Student: What is the target?

Tutor: TsaE, a bacterial protein that helps make the tRNA modification threonylcarbamoyladenosine.

Student: Here is the target sequence: MSTDKTLQLSSASFEETEKLGEAIGRQLKGGEVIELTSDLGGGKTTFVRGLARGMGSSDKVASPTFTVSKQYTAGDLRLVHYDFYRLHDPGLLQYELAEFIDDSKIITVVEWADIVHDVLPANRFTLSIKSTGDTSRQITAHVPTSLAYLLSEVS

And the starting 86-residue minibinder: MSPKEQAIIILDSLVEFHANVEAGKYNVSKEELLKMAKEKVKNAKELLKEIKSKHNSEYVKVLVEESTDIVENIGQIIKMKIELLQ

The two are predicted to dock like this:
């Protein structure tokens, strides 16, 4: 029986936030869609750095805000990271996003997805990073049953 | 004013400039727009460096890193948009 779950996870530091991303990154198979929500300076780039490293990428991770996307290669897999912050119209990016979401070799991470929400599959991992202190975070994950394997190494 | 509020103000200035270029609101030469864009990006980076220099915290380091990435990205988009004006 498929039911979505919401889990609360705590992180005491940006190092812990990166390690959470790394643990999830090791479980990525390709084709996953991750919706990521965080405030400025909240640790979203830190989390994605973990994801990329967990997948086996050595690429340098940077914020994709106001760009087409940032892409990170790990063998046959590719992590594509979008941020639609402050955009009212995704333009041609929505068509690229739709194509990547259907590619079984691509993991798609999307921030500020409201303007492309219709493109996103219902079967997606949603993760919210909320500040609870200078470097501490409360991380809320909404996980469909089909994606529960992403959390198998998360303690 | 907090480091986060300062960073948002810096980013908002560039976002607004981008929107105004897109809307064709500036009645100046393409060359003048490019000069404006370059100066705004330079000033934004300098202001972000000042925030980092005044604060010794991991939070501010991450905040400035992310904000600097955004400034670089939107700066490139703005310059590309201006280059396409004819």

Where is the site?

Tutor: It spans the target's glycine-rich loop and adjoining helix, from Asp39 to Thr46, the stretch from Asp83 to Leu93, and neighbors including Phe14 and Asp134. All structures and effects here come from calculation, and none is confirmed by experiment.

Student: What does Tyr59Ala/Ile70Ala do, in the binder's third helix?

Tutor: Predicted binding is stronger. The starting design has no reliable placement, whereas now Ala59 rests against target Asp134, and Ala70 against target Thr65 and Phe66. Removing bulk may let the helix approach, though neither mutation is tested alone. This becomes the template, the best design so far, on which the next round builds.

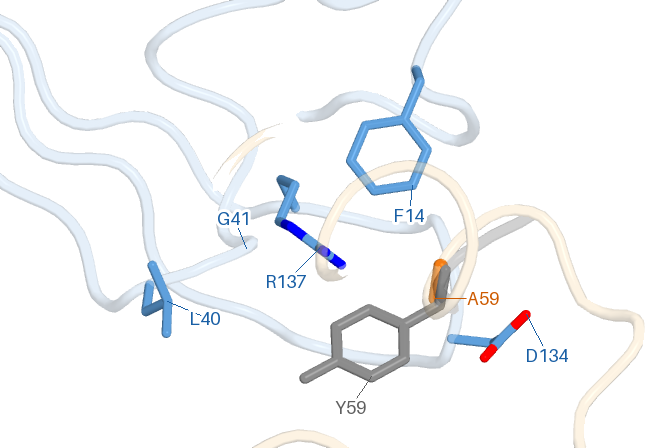
Tyr59Ala near target Phe14 and Asp134, with the old side chain gray, the new one orange and target residues blue. Dashes in these pictures mark polar contacts in a single prediction; the discussion ignores those that don't recur across predictions.

Student: And Glu66Arg, in the same helix?

Tutor: The calculation strongly disfavors it. Glu66 hydrogen-bonds to the backbone of target Gly41 and touches Thr45; with arginine, the binder has no dependable pose. Such glycine-rich loops often cradle negative groups with their backbone NH groups, which would suit a long cation poorly. Glu66 stays.

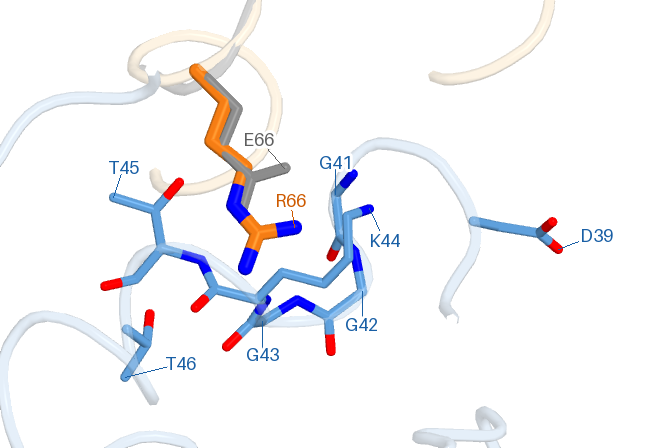
Glu66Arg overlaid on the template's pose, beside target Gly41 through Thr46.

Student: What about Lys4Arg/Asp12Glu, in the first helix?

Tutor: Predicted binding is essentially unchanged. Arg4 still touches target Asp39 but lacks lysine's salt bridge, while Glu12 keeps aspartate's bridge to target Arg86. Both swaps preserve charge, and neither is kept.

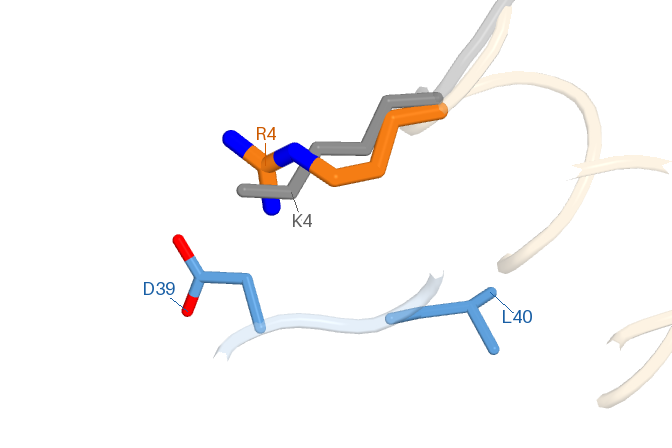
Lys4Arg beside target Asp39 and Leu40.

Student: How does Ile8Arg/Asp12Tyr/Asn73Ser fare?

Tutor: It is favored by the calculation, and the binder shifts. In the first helix, Ile8 only grazed target Leu40 and Arg86, whereas Arg8 pairs with target Asp39. Tyr12 gives up the salt bridge to lie against target Tyr85 and Arg86. In the third helix, Asn73 bonded to the backbone of target Ser63 and Thr65; Ser73 bonds to that of Asp83. Binder Leu11 and Val15 also reach target Tyr85. The credit cannot be divided here, and all three enter the template.

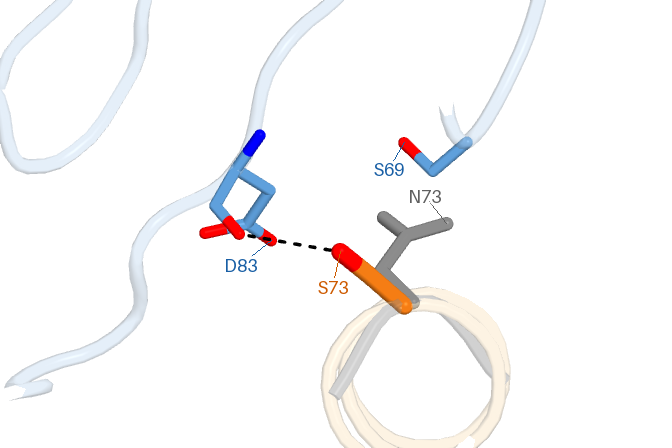
Asn73Ser near target Ser69 and Asp83, with the old binder overlaid on the new pose.

Student: What happens with Val15Leu/Glu58Tyr/Ala70His?

Tutor: Predicted binding hardly moves. Leu15, in the first helix, adds target Arg86 to valine's contacts, and His70 hydrogen-bonds to target Lys44 and Asp83. However, Tyr58, in the third helix, keeps target Phe14 but loses Thr135, and binder Ile74 leaves target Tyr85. Gains and losses may cancel. The template stands.

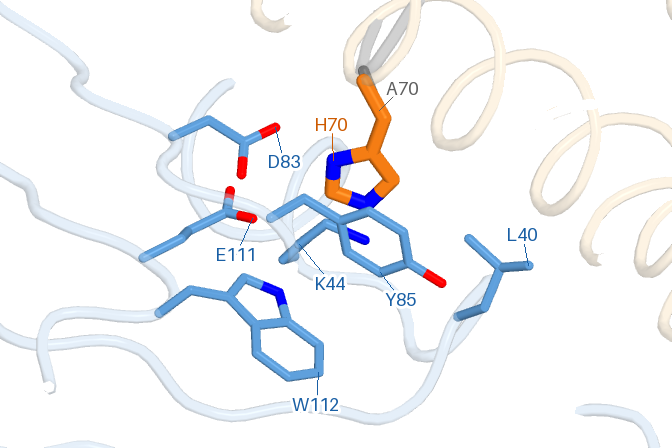
Ala70His among target Lys44, Asp83 and Tyr85.

Student: And Val62Leu, in the third helix?

Tutor: Predicted binding is much weaker. Val62 sits against target Phe14, and with leucine no convincing complex forms. Both are hydrophobic, so the likely problem is size or shape in a tight space. Valine remains.

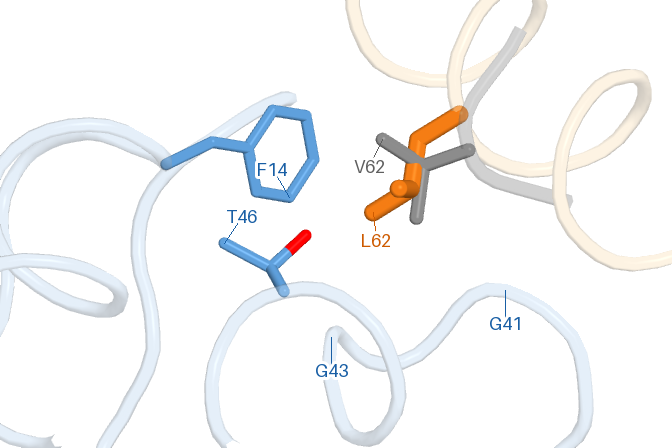
Val62Leu near target Phe14, Gly41, Gly43 and Thr46.

Student: What does Ala19Gln do, in the first helix?

Tutor: The calculation is indifferent. Ala19 just brushes target His88, while glutamine reaches far enough to hydrogen-bond to it. A bond at the rim may merely replace one to water. Alanine stays.

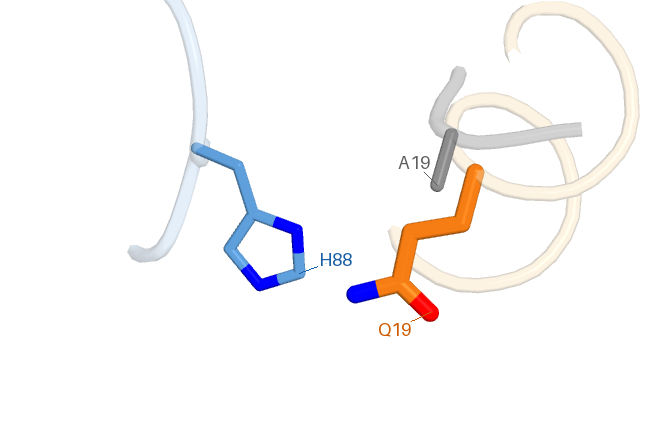
Ala19Gln beside target His88.

Student: How about Glu66Tyr?

Tutor: It is heavily disfavored by the calculation. In this template, Glu66 hydrogen-bonds along the target backbone from Gly41 to Thr45 and forms a salt bridge with Lys44, much as a nucleotide's phosphate might. Tyrosine leaves the pose uncertain. Like arginine, it is bulkier and lacks the negative charge this loop seems to need, so it is dropped.

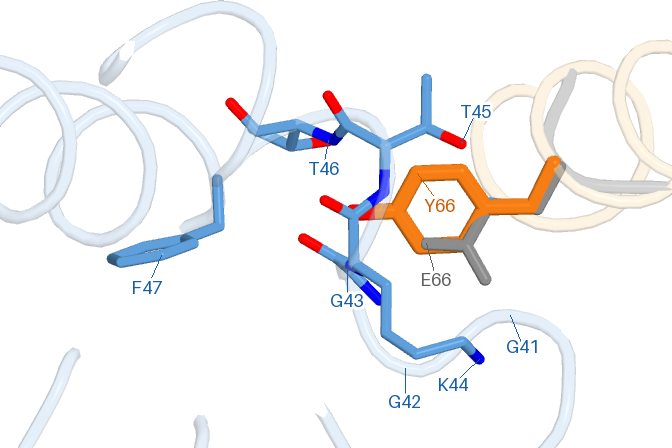
Glu66Tyr overlaid on the template's pose, beside target Gly41 through Phe47.

Student: And Leu84Met, near the end of the third helix?

Tutor: Predicted binding stays about level. Either side chain touches target Leu92, although binder Met80 loses contact with target Phe66. This spot appears to accept either hydrophobic residue, and the template keeps leucine.

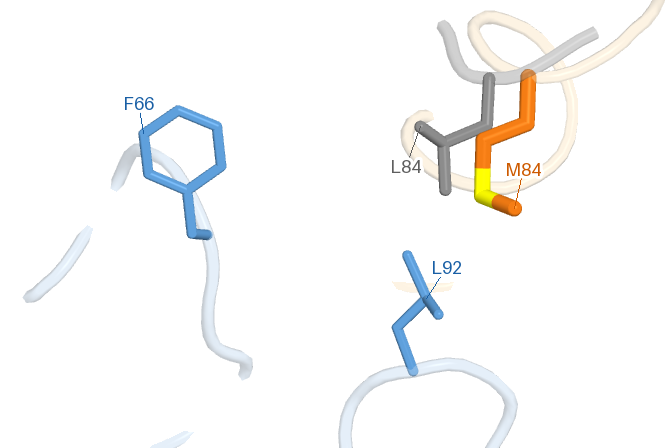
Leu84Met near target Phe66 and Leu92.

Student: What comes of Tyr12Asp?

Tutor: This return to the starting residue strengthens predicted binding. Tyrosine lay against target Tyr85 and Arg86; aspartate hydrogen-bonds to the former and forms a salt bridge with the latter. So the earlier triple mutant probably gained despite its tyrosine. Asp12 joins the template.

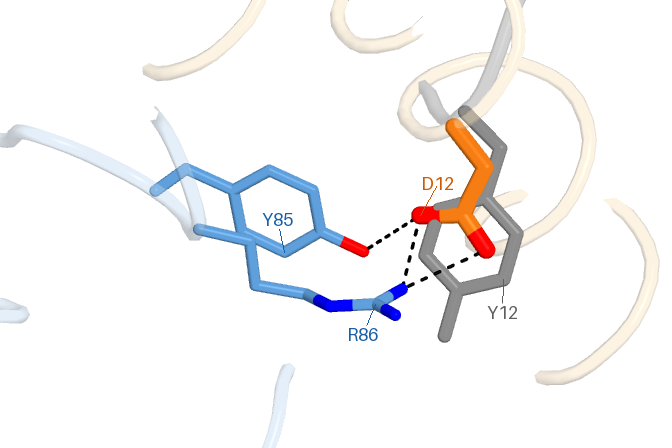
Tyr12Asp beside target Tyr85 and Arg86.

Student: And Ala70Thr?

Tutor: The calculation favors it. Alanine scarcely reached target Asp83 and Tyr85, while threonine fits against both and hydrogen-bonds to Asp83. Binder Val15 also gains contact with target Arg86. A small side chain with a hydroxyl seems to fill the gap while satisfying the nearby acid. Thr70 is carried forward.

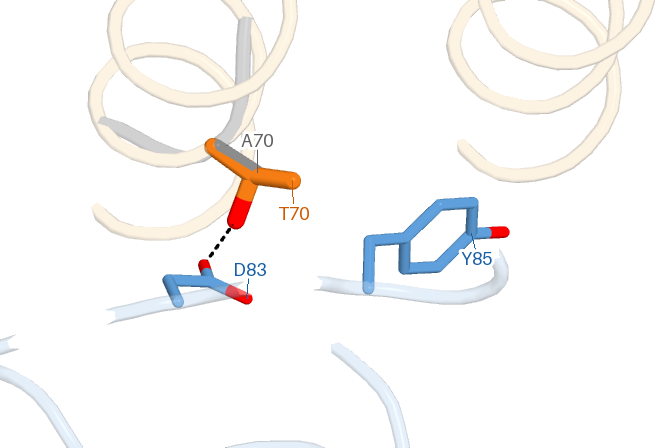
Ala70Thr beside target Asp83 and Tyr85.

Student: What does Asp12Tyr do on this template?

Tutor: Predicted binding is weaker. The hydrogen bond to target Tyr85 and the salt bridge to Arg86 vanish, and the ring finds no lasting partner. That agrees with the reverse mutation, so Asp12 stays.

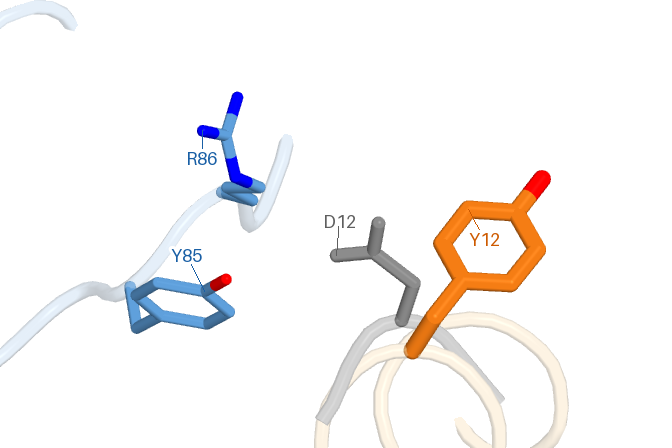
Asp12Tyr near target Tyr85 and Arg86.

Student: How does Thr70Tyr fare?

Tutor: It is disfavored by the calculation. Tyrosine touches target Tyr85 and bonds to its backbone, but gives up threonine's bond to Asp83. Binder Asp12 also loses its bond to target Tyr85, and Val15 parts from target Tyr85 and Leu87. The large ring plausibly disturbs the first helix's fit. Threonine is retained.

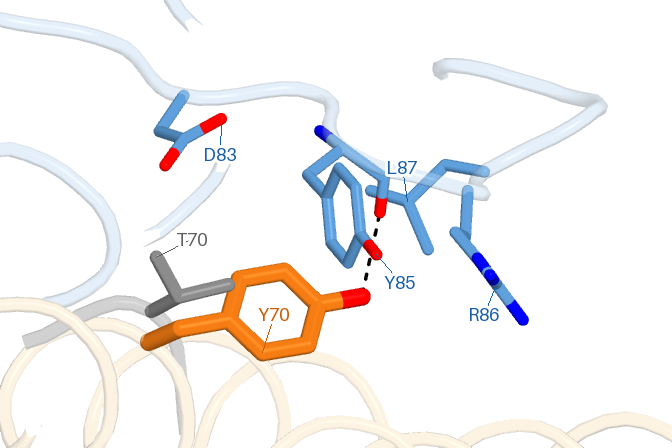
Thr70Tyr among target Asp83, Tyr85, Arg86 and Leu87.

Student: What about Glu58Ile/Ala59Leu/Glu66Arg?

Tutor: Predicted binding is far weaker. In the template, Glu58 touches target Phe14 and Thr135, Ala59 meets target Asp134, and Glu66 occupies the glycine-rich loop. The variant cannot be placed reliably and is set aside. Glu66Arg alone was similarly damaging, so this says little about the other two mutations.

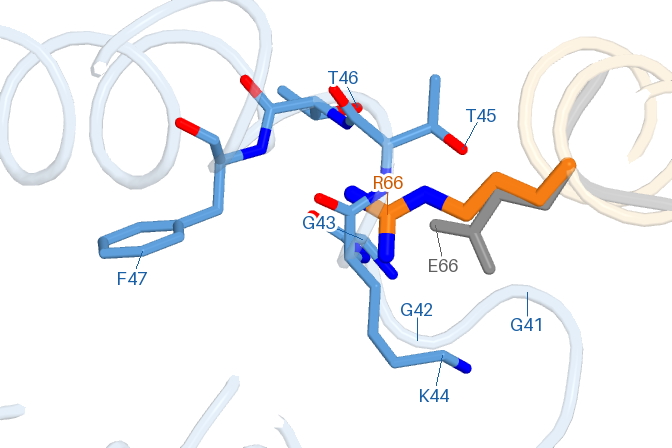
Glu66Arg overlaid on the template's pose, near target Gly41, Lys44 and Thr45.

Student: And Asp12Trp?

Tutor: It weakens predicted binding. Tryptophan makes no persistent target contact to replace aspartate's bonds with Tyr85 and Arg86, and binder Ile77 loses target Phe84. As with tyrosine, aromatic bulk seems a poor substitute for charge pairing. The template is unchanged.

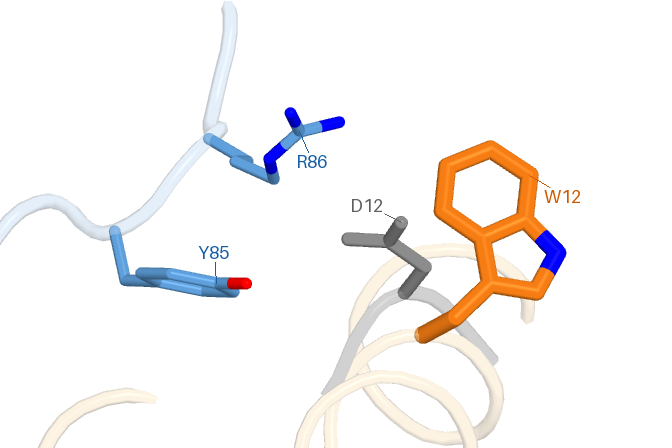
Asp12Trp near target Tyr85 and Arg86.

Student: What happens with Leu11Met/Glu66Arg?

Tutor: The calculation disfavors it sharply, yielding no trustworthy pose. Leu11, in the first helix, lay against target Leu40 and Tyr85, but losing Glu66 from the target's loop could explain the whole drop. Methionine's own effect is unknown, and neither mutation is kept.

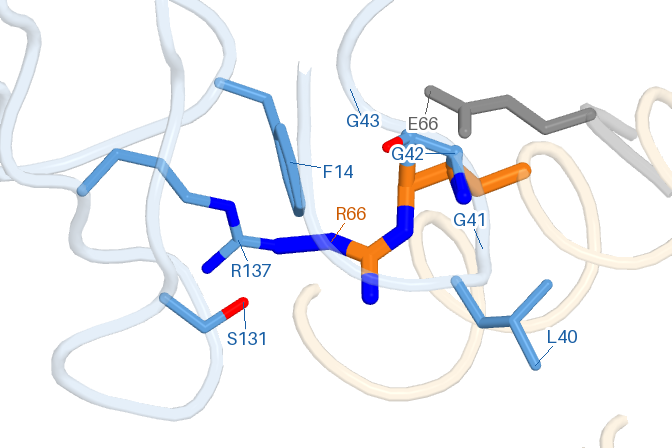
Glu66Arg near target Leu40, Gly41, Gly42 and Gly43.

Student: Which design is best overall?

Tutor: The template carrying Ile8Arg/Tyr59Ala/Ile70Thr/Asn73Ser relative to the start. Its predicted binding is far stronger, and its interface is modelled with confidence.

Its sequence is: MSPKEQARIILDSLVEFHANVEAGKYNVSKEELLKMAKEKVKNAKELLKEIKSKHNSEAVKVLVEESTDTVESIGQIIKMKIELLQ

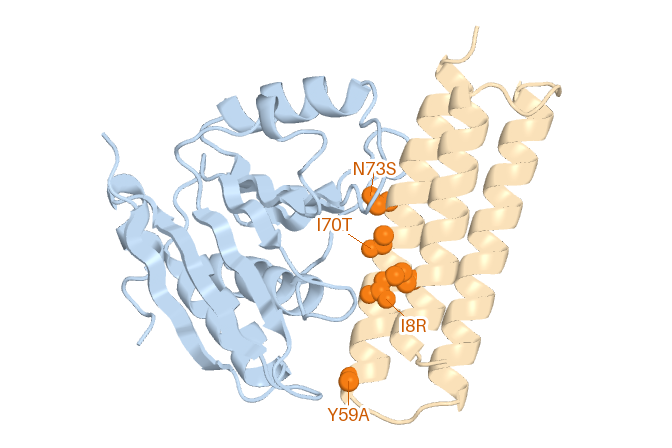
The final complex, with the target pale blue, the binder pale orange and side chains that differ from the start as orange spheres.

Student: What does this target want from a binder?

Tutor: The predictions favor, above all, glutamate at binder position 66, nestled in the target's glycine-rich loop beside Lys44. They also favor an acid at binder position 12 facing target Arg86, a small hydroxyl-bearing residue at 70 facing target Asp83, and compact valine at 62 against target Phe14.

Binder Ala59, Arg8 and Ser73 belong to favored combinations, though none is tested alone. Around them, the model pairs binder Lys4 and Arg8 with target Asp39, while hydrophobic binder Leu11, Val15, Ile74 and Ile77 cover the patch around target Tyr85 and Leu87.

The predictions argue against arginine or tyrosine at binder position 66, leucine at 62, aromatic rings at 12 and tyrosine at 70. An added hydrogen bond at the rim, as with binder Gln19, brings no computed gain.